# Nanobody variants against the molybdopterin synthase sulfur carrier subunit

The surface this nanobody covers runs along a helix and onto a neighbouring strand and loops, mixing aromatic and aliphatic side chains with polar and charged ones. It belongs to the target, a bacterial molybdopterin synthase sulfur carrier subunit.

Target sequence: MIELHYFAGLREVTGIAQETVDLTGRTVEELWQWATAKYPDLQSGSVRIAVNEEYALPADVLNDGDVAAFIPPVSGG

Starting nanobody: EVQLVESGGGLVQPGGSLRLSCAASGFTFDTSNFIHWVRRAPGKGEELVARLSILFGITYYADSVKGRFTISADISKNTAYLQMNSLRVEDTAVYYCARWTHIPGDRGLFSFSEHWGQGTLVTVSS

All structures and outcomes here are computed, with no experiment behind them. Numbering is sequential along each chain and follows no antibody scheme. Each variant is made from, and compared with, the working design, meaning the best so far.

## F56L

In the binder's CDR2, F56 rests against target L23, E30, Q33 and W34. What happens with leucine in its place?

Prediction: The replacement is predicted to weaken binding, and no reliable pose emerges. Leucine is hydrophobic too, but probably covers this patch less fully than a flat ring. F56 stays.

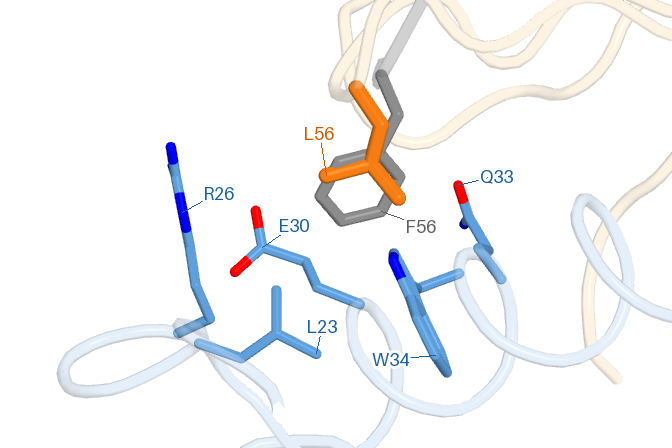
F56L, with the old side chain gray, the new one orange, and target L23, R26, E30, Q33 and W34 blue. In every panel, a dashed line is a polar contact in that particular model; the text follows the consensus of the predictions, so the two can differ.

## D106V/R107I/F112V

In CDR3, D106 and R107 make backbone hydrogen bonds to target R48, R107 also touches target Y55, and F112 lies against target W32, T36 and Q43. How do branched aliphatic residues fare here?

Prediction: Together they are predicted to weaken binding greatly and are dropped. The complex cannot be modelled with confidence. Losing the ring or restricting the loop's backbone could each contribute.

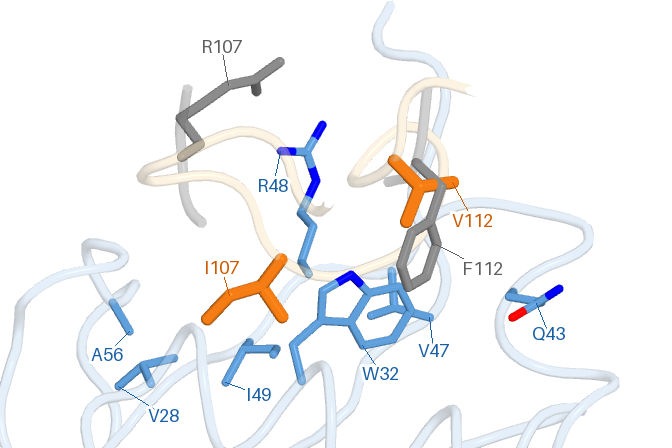
R107I and F112V laid onto the earlier pose, near target W32, Q43, R48 and I49.

## G108E

G108 in CDR3 shares a backbone-to-backbone hydrogen bond with target I49. What does a glutamate do here?

Prediction: Binding is predicted to weaken sharply, leaving no dependable pose. There may be little room for a side chain so close to the target's strand, or the loop may need glycine's flexibility. G108 remains.

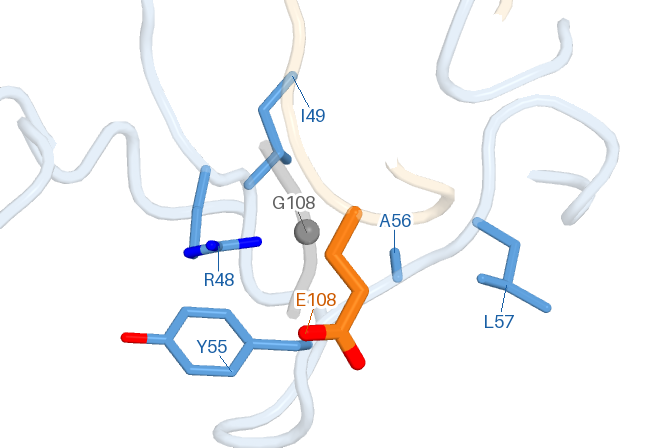
G108E beside target R48, I49, Y55, A56 and L57.

## S32Y/L55W/R107K

S32 in CDR1 grazes target E29 and Q33, while L55 in CDR2 meets target E30 and Q33. Binder R107 lies by target Y55 and the like-charged R48. What follows from two large rings and a lysine?

Prediction: The combination is predicted to weaken binding and is set aside. Lysine keeps the positive charge and the rings might crowd the helix, but without a trustworthy pose the cause stays open.

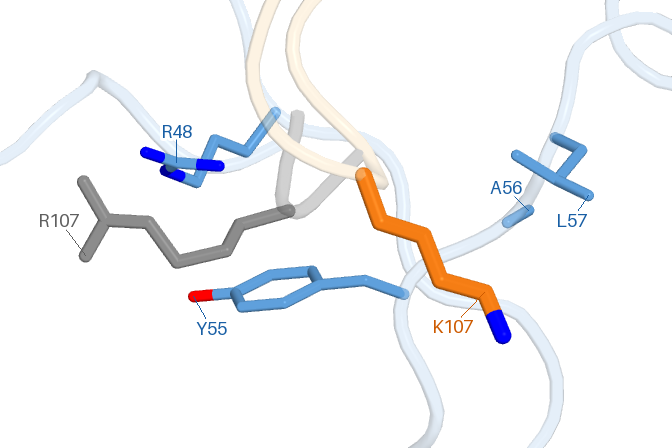
R107K with target R48, Y55, A56 and L57.

## L55I/F112W

Binder L55 touches target E30 and Q33, and binder F112 touches target W32, T36 and Q43. What if the first changes its branching and the second gains a larger ring?

Prediction: This pair is predicted to strengthen binding and enters the working design. I55 keeps the same partners. W112 keeps those of phenylalanine, reaches target Q33 and hydrogen-bonds to target T36, while binder S111 gains a backbone hydrogen bond to target W32. Tryptophan's broad ring and NH group plausibly suit this partly polar patch, though the two replacements are not separated.

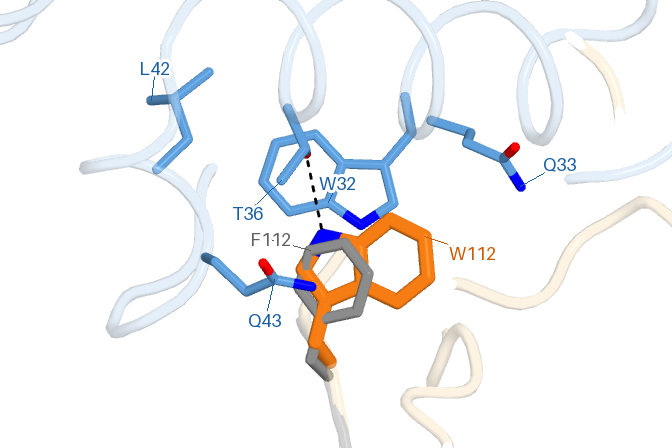
F112W among target W32, Q33, T36, L42 and Q43.

## P104V

P104 in CDR3 sits against target P58. How does valine compare?

Prediction: Valine is predicted to weaken binding, so the working design keeps proline. V104 still touches target P58, and the contacts do not explain the loss. Proline may help shape the loop in this particular sequence.

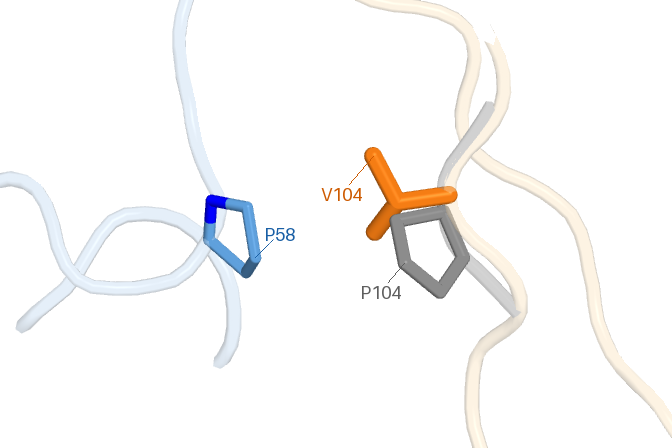
P104V next to target P58.

## S32A/R107Y

Binder S32 now hydrogen-bonds to target E29 and, through backbone, to target Q33. Binder R107 leans on target R48 and Y55, with a backbone hydrogen bond to the former. What do alanine and tyrosine bring?

Prediction: They are predicted to weaken binding severely and are not kept. The pose is uncertain. Any relief from charge repulsion is perhaps outweighed by the lost serine hydroxyl or a poorly fitting ring.

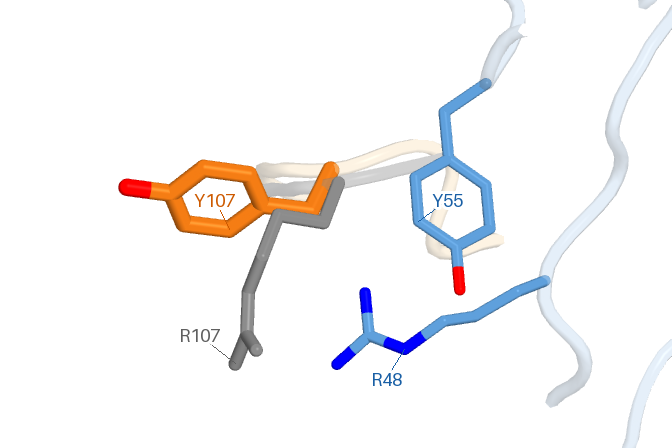
R107Y beside target R48 and Y55.

## F110S/S111T

F110 in CDR3 nestles among target V28, W32, I49 and P58, its backbone paired with that of target V47. Binder S111 touches target S46 and has a backbone hydrogen bond to target W32. What comes of serine and threonine here?

Prediction: Binding is predicted to weaken greatly, with no convincing pose, and both residues stay as they were. A vacated hydrophobic pocket is a likely cause, although this pair alone cannot show it.

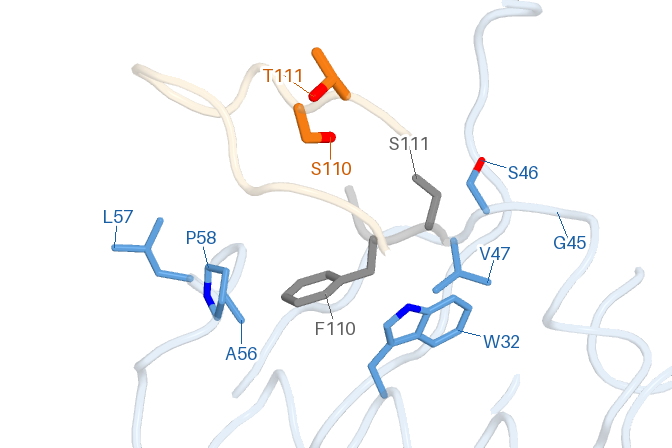
F110S/S111T laid onto the earlier pose, near target W32, S46, V47 and P58.

## I103V

I103 in CDR3 makes no consistent contact with the target. Does shortening it by one carbon matter?

Prediction: Binding is predicted to stay about the same, and I103 is retained. Valine also lacks a steady partner, which probably explains the tolerance, although binder L109 loses its contact with target S46.

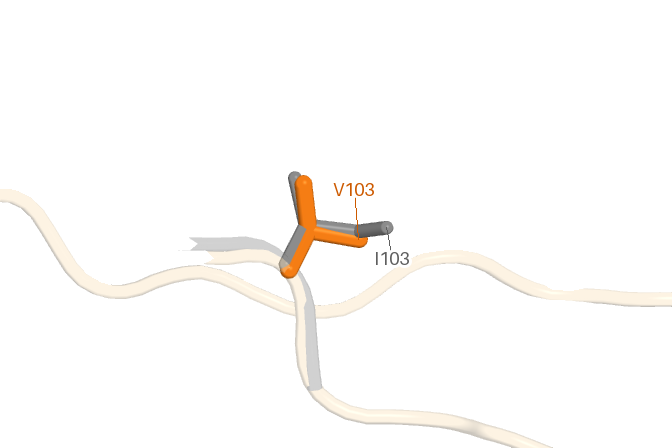
I103V, with no target residue near enough to be drawn.

## F34L/D106N

F34 in CDR1 covers target Q33, T36 and A37, and binder D106 has a backbone hydrogen bond to target R48. What if the ring and the charge are both removed?

Prediction: The pair is predicted to weaken binding substantially and is discarded. L34 no longer reaches target A37, and N106 only brushes target R48. Binder Y60 gains contact with target P40, but binder S111 loses its bond to target W32. Looser contact with both helix and strand may be responsible.

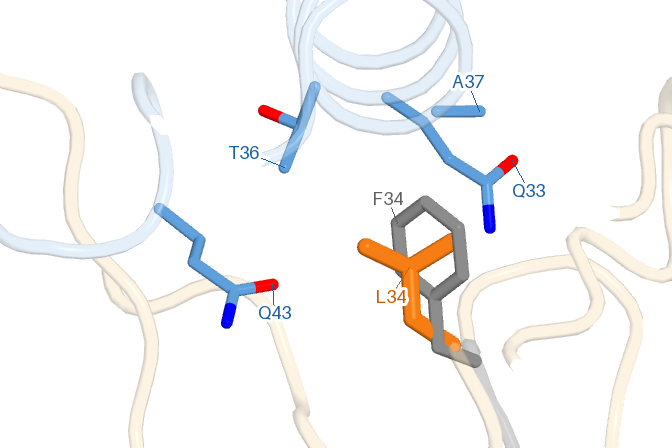
F34L with target Q33, T36, A37 and Q43.

## F110S

Binder F110 occupies the hollow lined by target V28, W32, I49 and P58. What does serine do on its own?

Prediction: This single replacement is predicted to weaken binding greatly, and no reliable pose is found. The loss therefore does not require S111T. A small polar side chain presumably cannot fill the nonpolar hollow, and F110 stays.

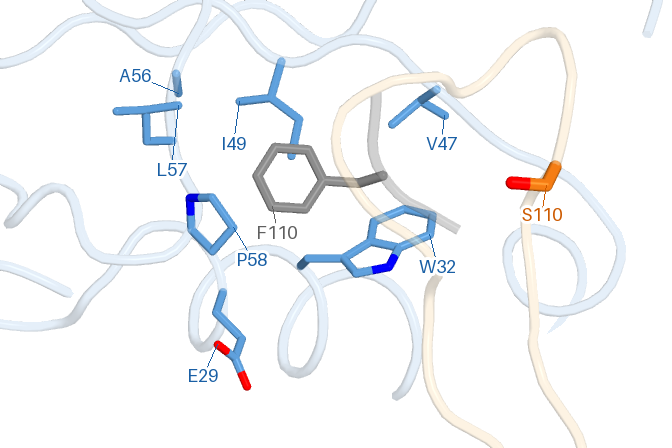
F110S laid onto the earlier pose, near target W32, V47, I49 and P58.

## I55L/H102P/P104V

Binder I55 contacts target E30 and Q33. In CDR3, H102 meets target E29 and P58, and P104 also meets P58. What if leucine returns and the proline moves two places earlier, with valine in its old position?

Prediction: The three together are predicted to strengthen binding, and all are carried forward. L55 touches target E30, P102 touches target E29 and Q33, and V104 touches target P58. Binder S32 loses its backbone bond to target Q33. Since P104V alone is unfavorable, context seems to matter: P102 may supply the rigidity that P104 gave.

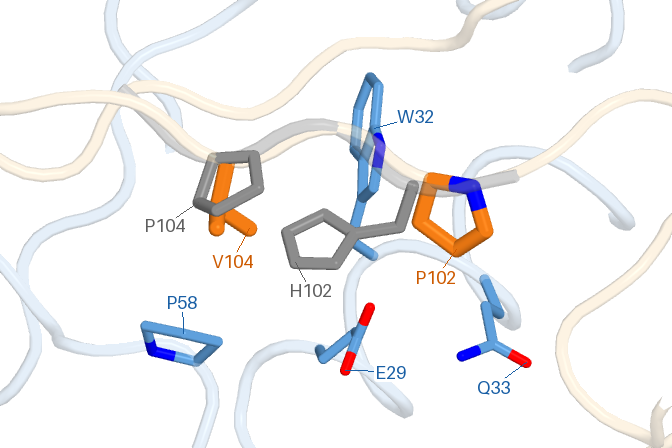
H102P and P104V with target E29, W32, Q33 and P58.

## F56M/F110Y/W112E

Binder F56 lies on target E30, Q33 and W34. Binder F110 and W112 both press on target W32, the first from its hollow and the second beside target T36. How do methionine, tyrosine and glutamate compare?

Prediction: They are predicted to weaken binding drastically and are rejected. No pose is dependable. Two rings vanish and the third gains a hydroxyl in largely nonpolar surroundings, any of which could be costly.

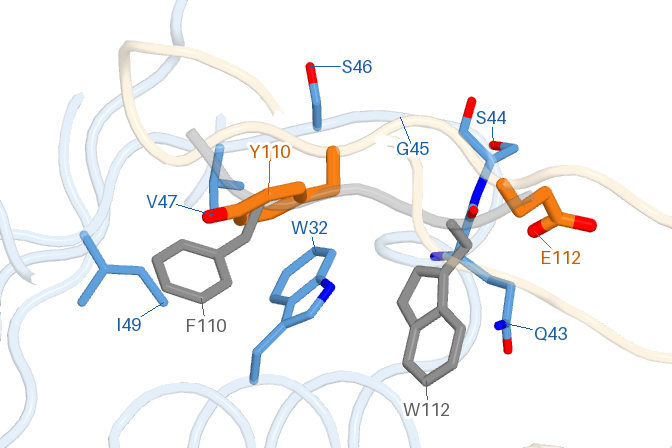
F110Y and W112E laid onto the earlier pose, near target W32, Q43, V47 and I49.

## L109E

L109 in CDR3 rests on target S46, R48 and P73. What is the effect of a negative charge here?

Prediction: Glutamate is predicted to strengthen binding and joins the working design. Of those partners it keeps only S46. Binder D106 and G108 lose their backbone bonds to target R48 and I49, and binder R107 leaves target Y55, so the contacts do not account for the gain. Longer-range attraction to target R48 is one possibility.

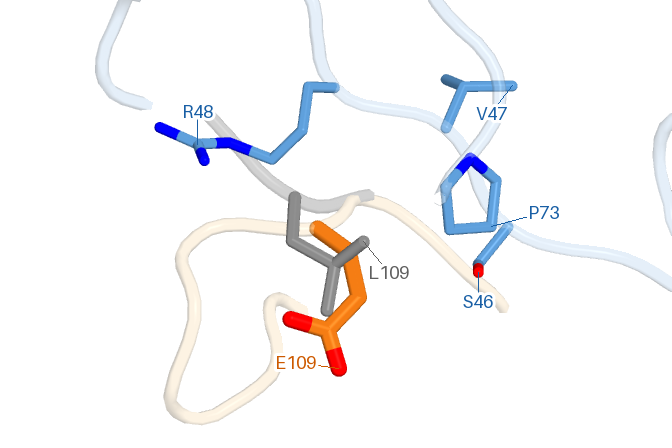
L109E near target S46, V47, R48 and P73.

## S32A/G108A/W112Y

Binder S32 now only skims target Q33, as binder G108 does target V47 and R48. Binder W112 spans target W32, Q33, T36 and Q43. What do two alanines and a tyrosine change?

Prediction: Binding is predicted to weaken greatly, and none is adopted. Both alanines make only glancing contact. Y112 preserves the hydrogen bond to target T36 but misses target Q33, and binder F56 loses target L23. The smaller ring, the lost glycine and the lost serine are all possible causes.

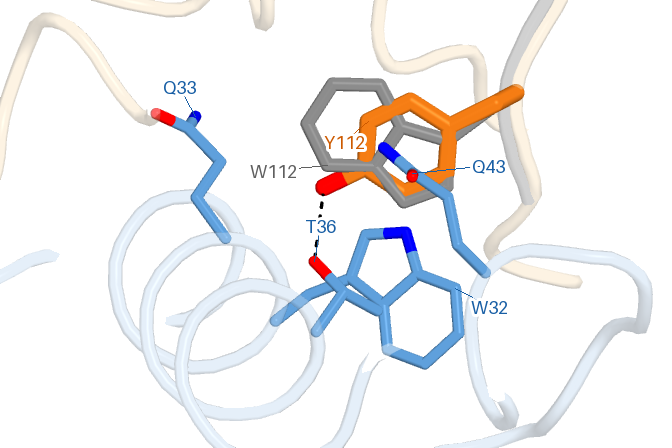
W112Y with target W32, Q33, T36 and Q43.

## W112E

Binder W112 lies against target W32, Q33 and Q43 and hydrogen-bonds to target T36. What does a negative charge do at this position?

Prediction: The replacement is predicted to weaken binding sharply, with no credible pose. Glutamate probably cannot supply the broad packing surface, and its charge would be costly to bury. W112 remains.

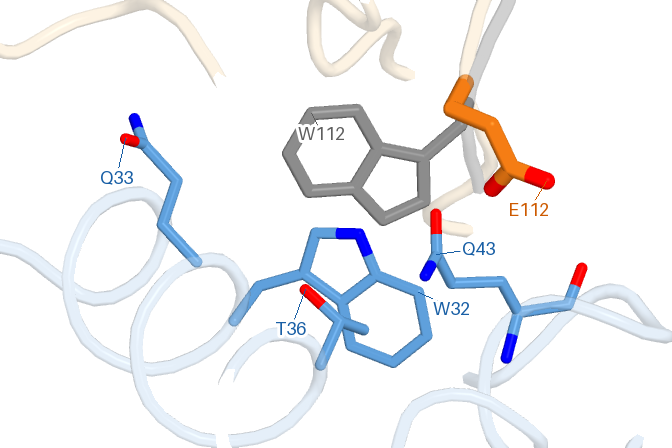
W112E beside target W32, Q33, T36 and Q43.

## F34G/V104L/F110L

Binder F34 covers target Q33, T36, A37 and Q43, binder V104 touches target P58, and binder F110 meets target V28, W32, I49 and P58. What results from a glycine and two leucines?

Prediction: The set is predicted to weaken binding greatly and is not kept. The pose shifts. G34 scarcely reaches target Q33, L104 spreads onto target V28, A56 and L57, and L110 trades target V28 and P58 for V47 and R48. Despite new contacts elsewhere, binder H36 and R51 lose hydrogen bonds to target Q43 and A37, respectively. The two rings may have helped hold the binder in position.

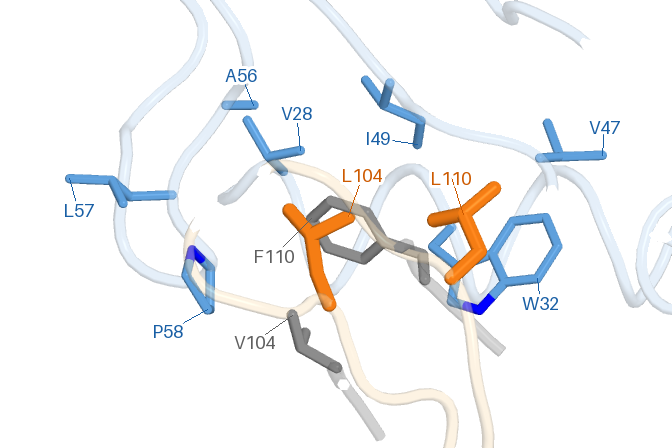
F110L and V104L among target V28, W32, V47, I49 and P58.

## The resulting design

The best design overall is the one reached with L109E. It carries H102P/P104V/L109E/F112W and is predicted to bind far more strongly than the start, with a confidently modelled interface.

Final nanobody: EVQLVESGGGLVQPGGSLRLSCAASGFTFDTSNFIHWVRRAPGKGEELVARLSILFGITYYADSVKGRFTISADISKNTAYLQMNSLRVEDTAVYYCARWTPIVGDRGEFSWSEHWGQGTLVTVSS

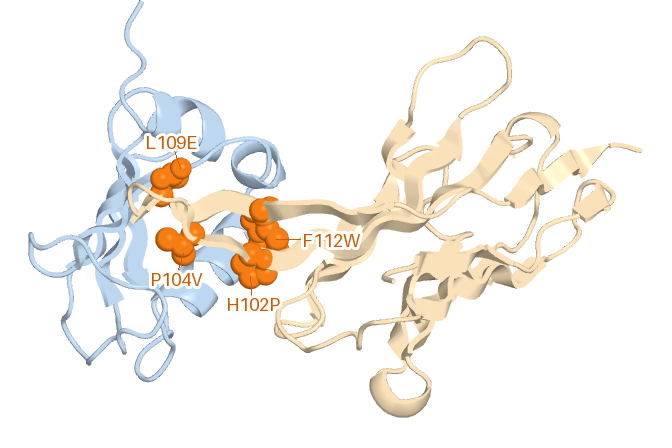
The whole final complex, with the target pale blue, the binder pale orange and side chains that differ from the start as orange spheres.

## What does this target want from a binder?

The predictions favor aromatic side chains around the target's helix: F110 in the nonpolar hollow by target W32, W112 where it can both pack and bond to target T36, and F56 by target W34. Binder F34 probably belongs with them, though it is never replaced alone. Around these, binder H36 and R51 hydrogen-bond to target Q43, and CDR3 makes backbone bonds to target W32, V47 and R48.

Within CDR3, the predictions favor glycine at 108, glutamate at 109, and proline at 102 with valine at 104, a pairing seen only alongside binder L55. Position 103 accepts isoleucine or valine. They disfavor leucine at 56, serine at 110, P104V on its own, and glutamate at 108 or 112, where a charged side chain probably has no comfortable place.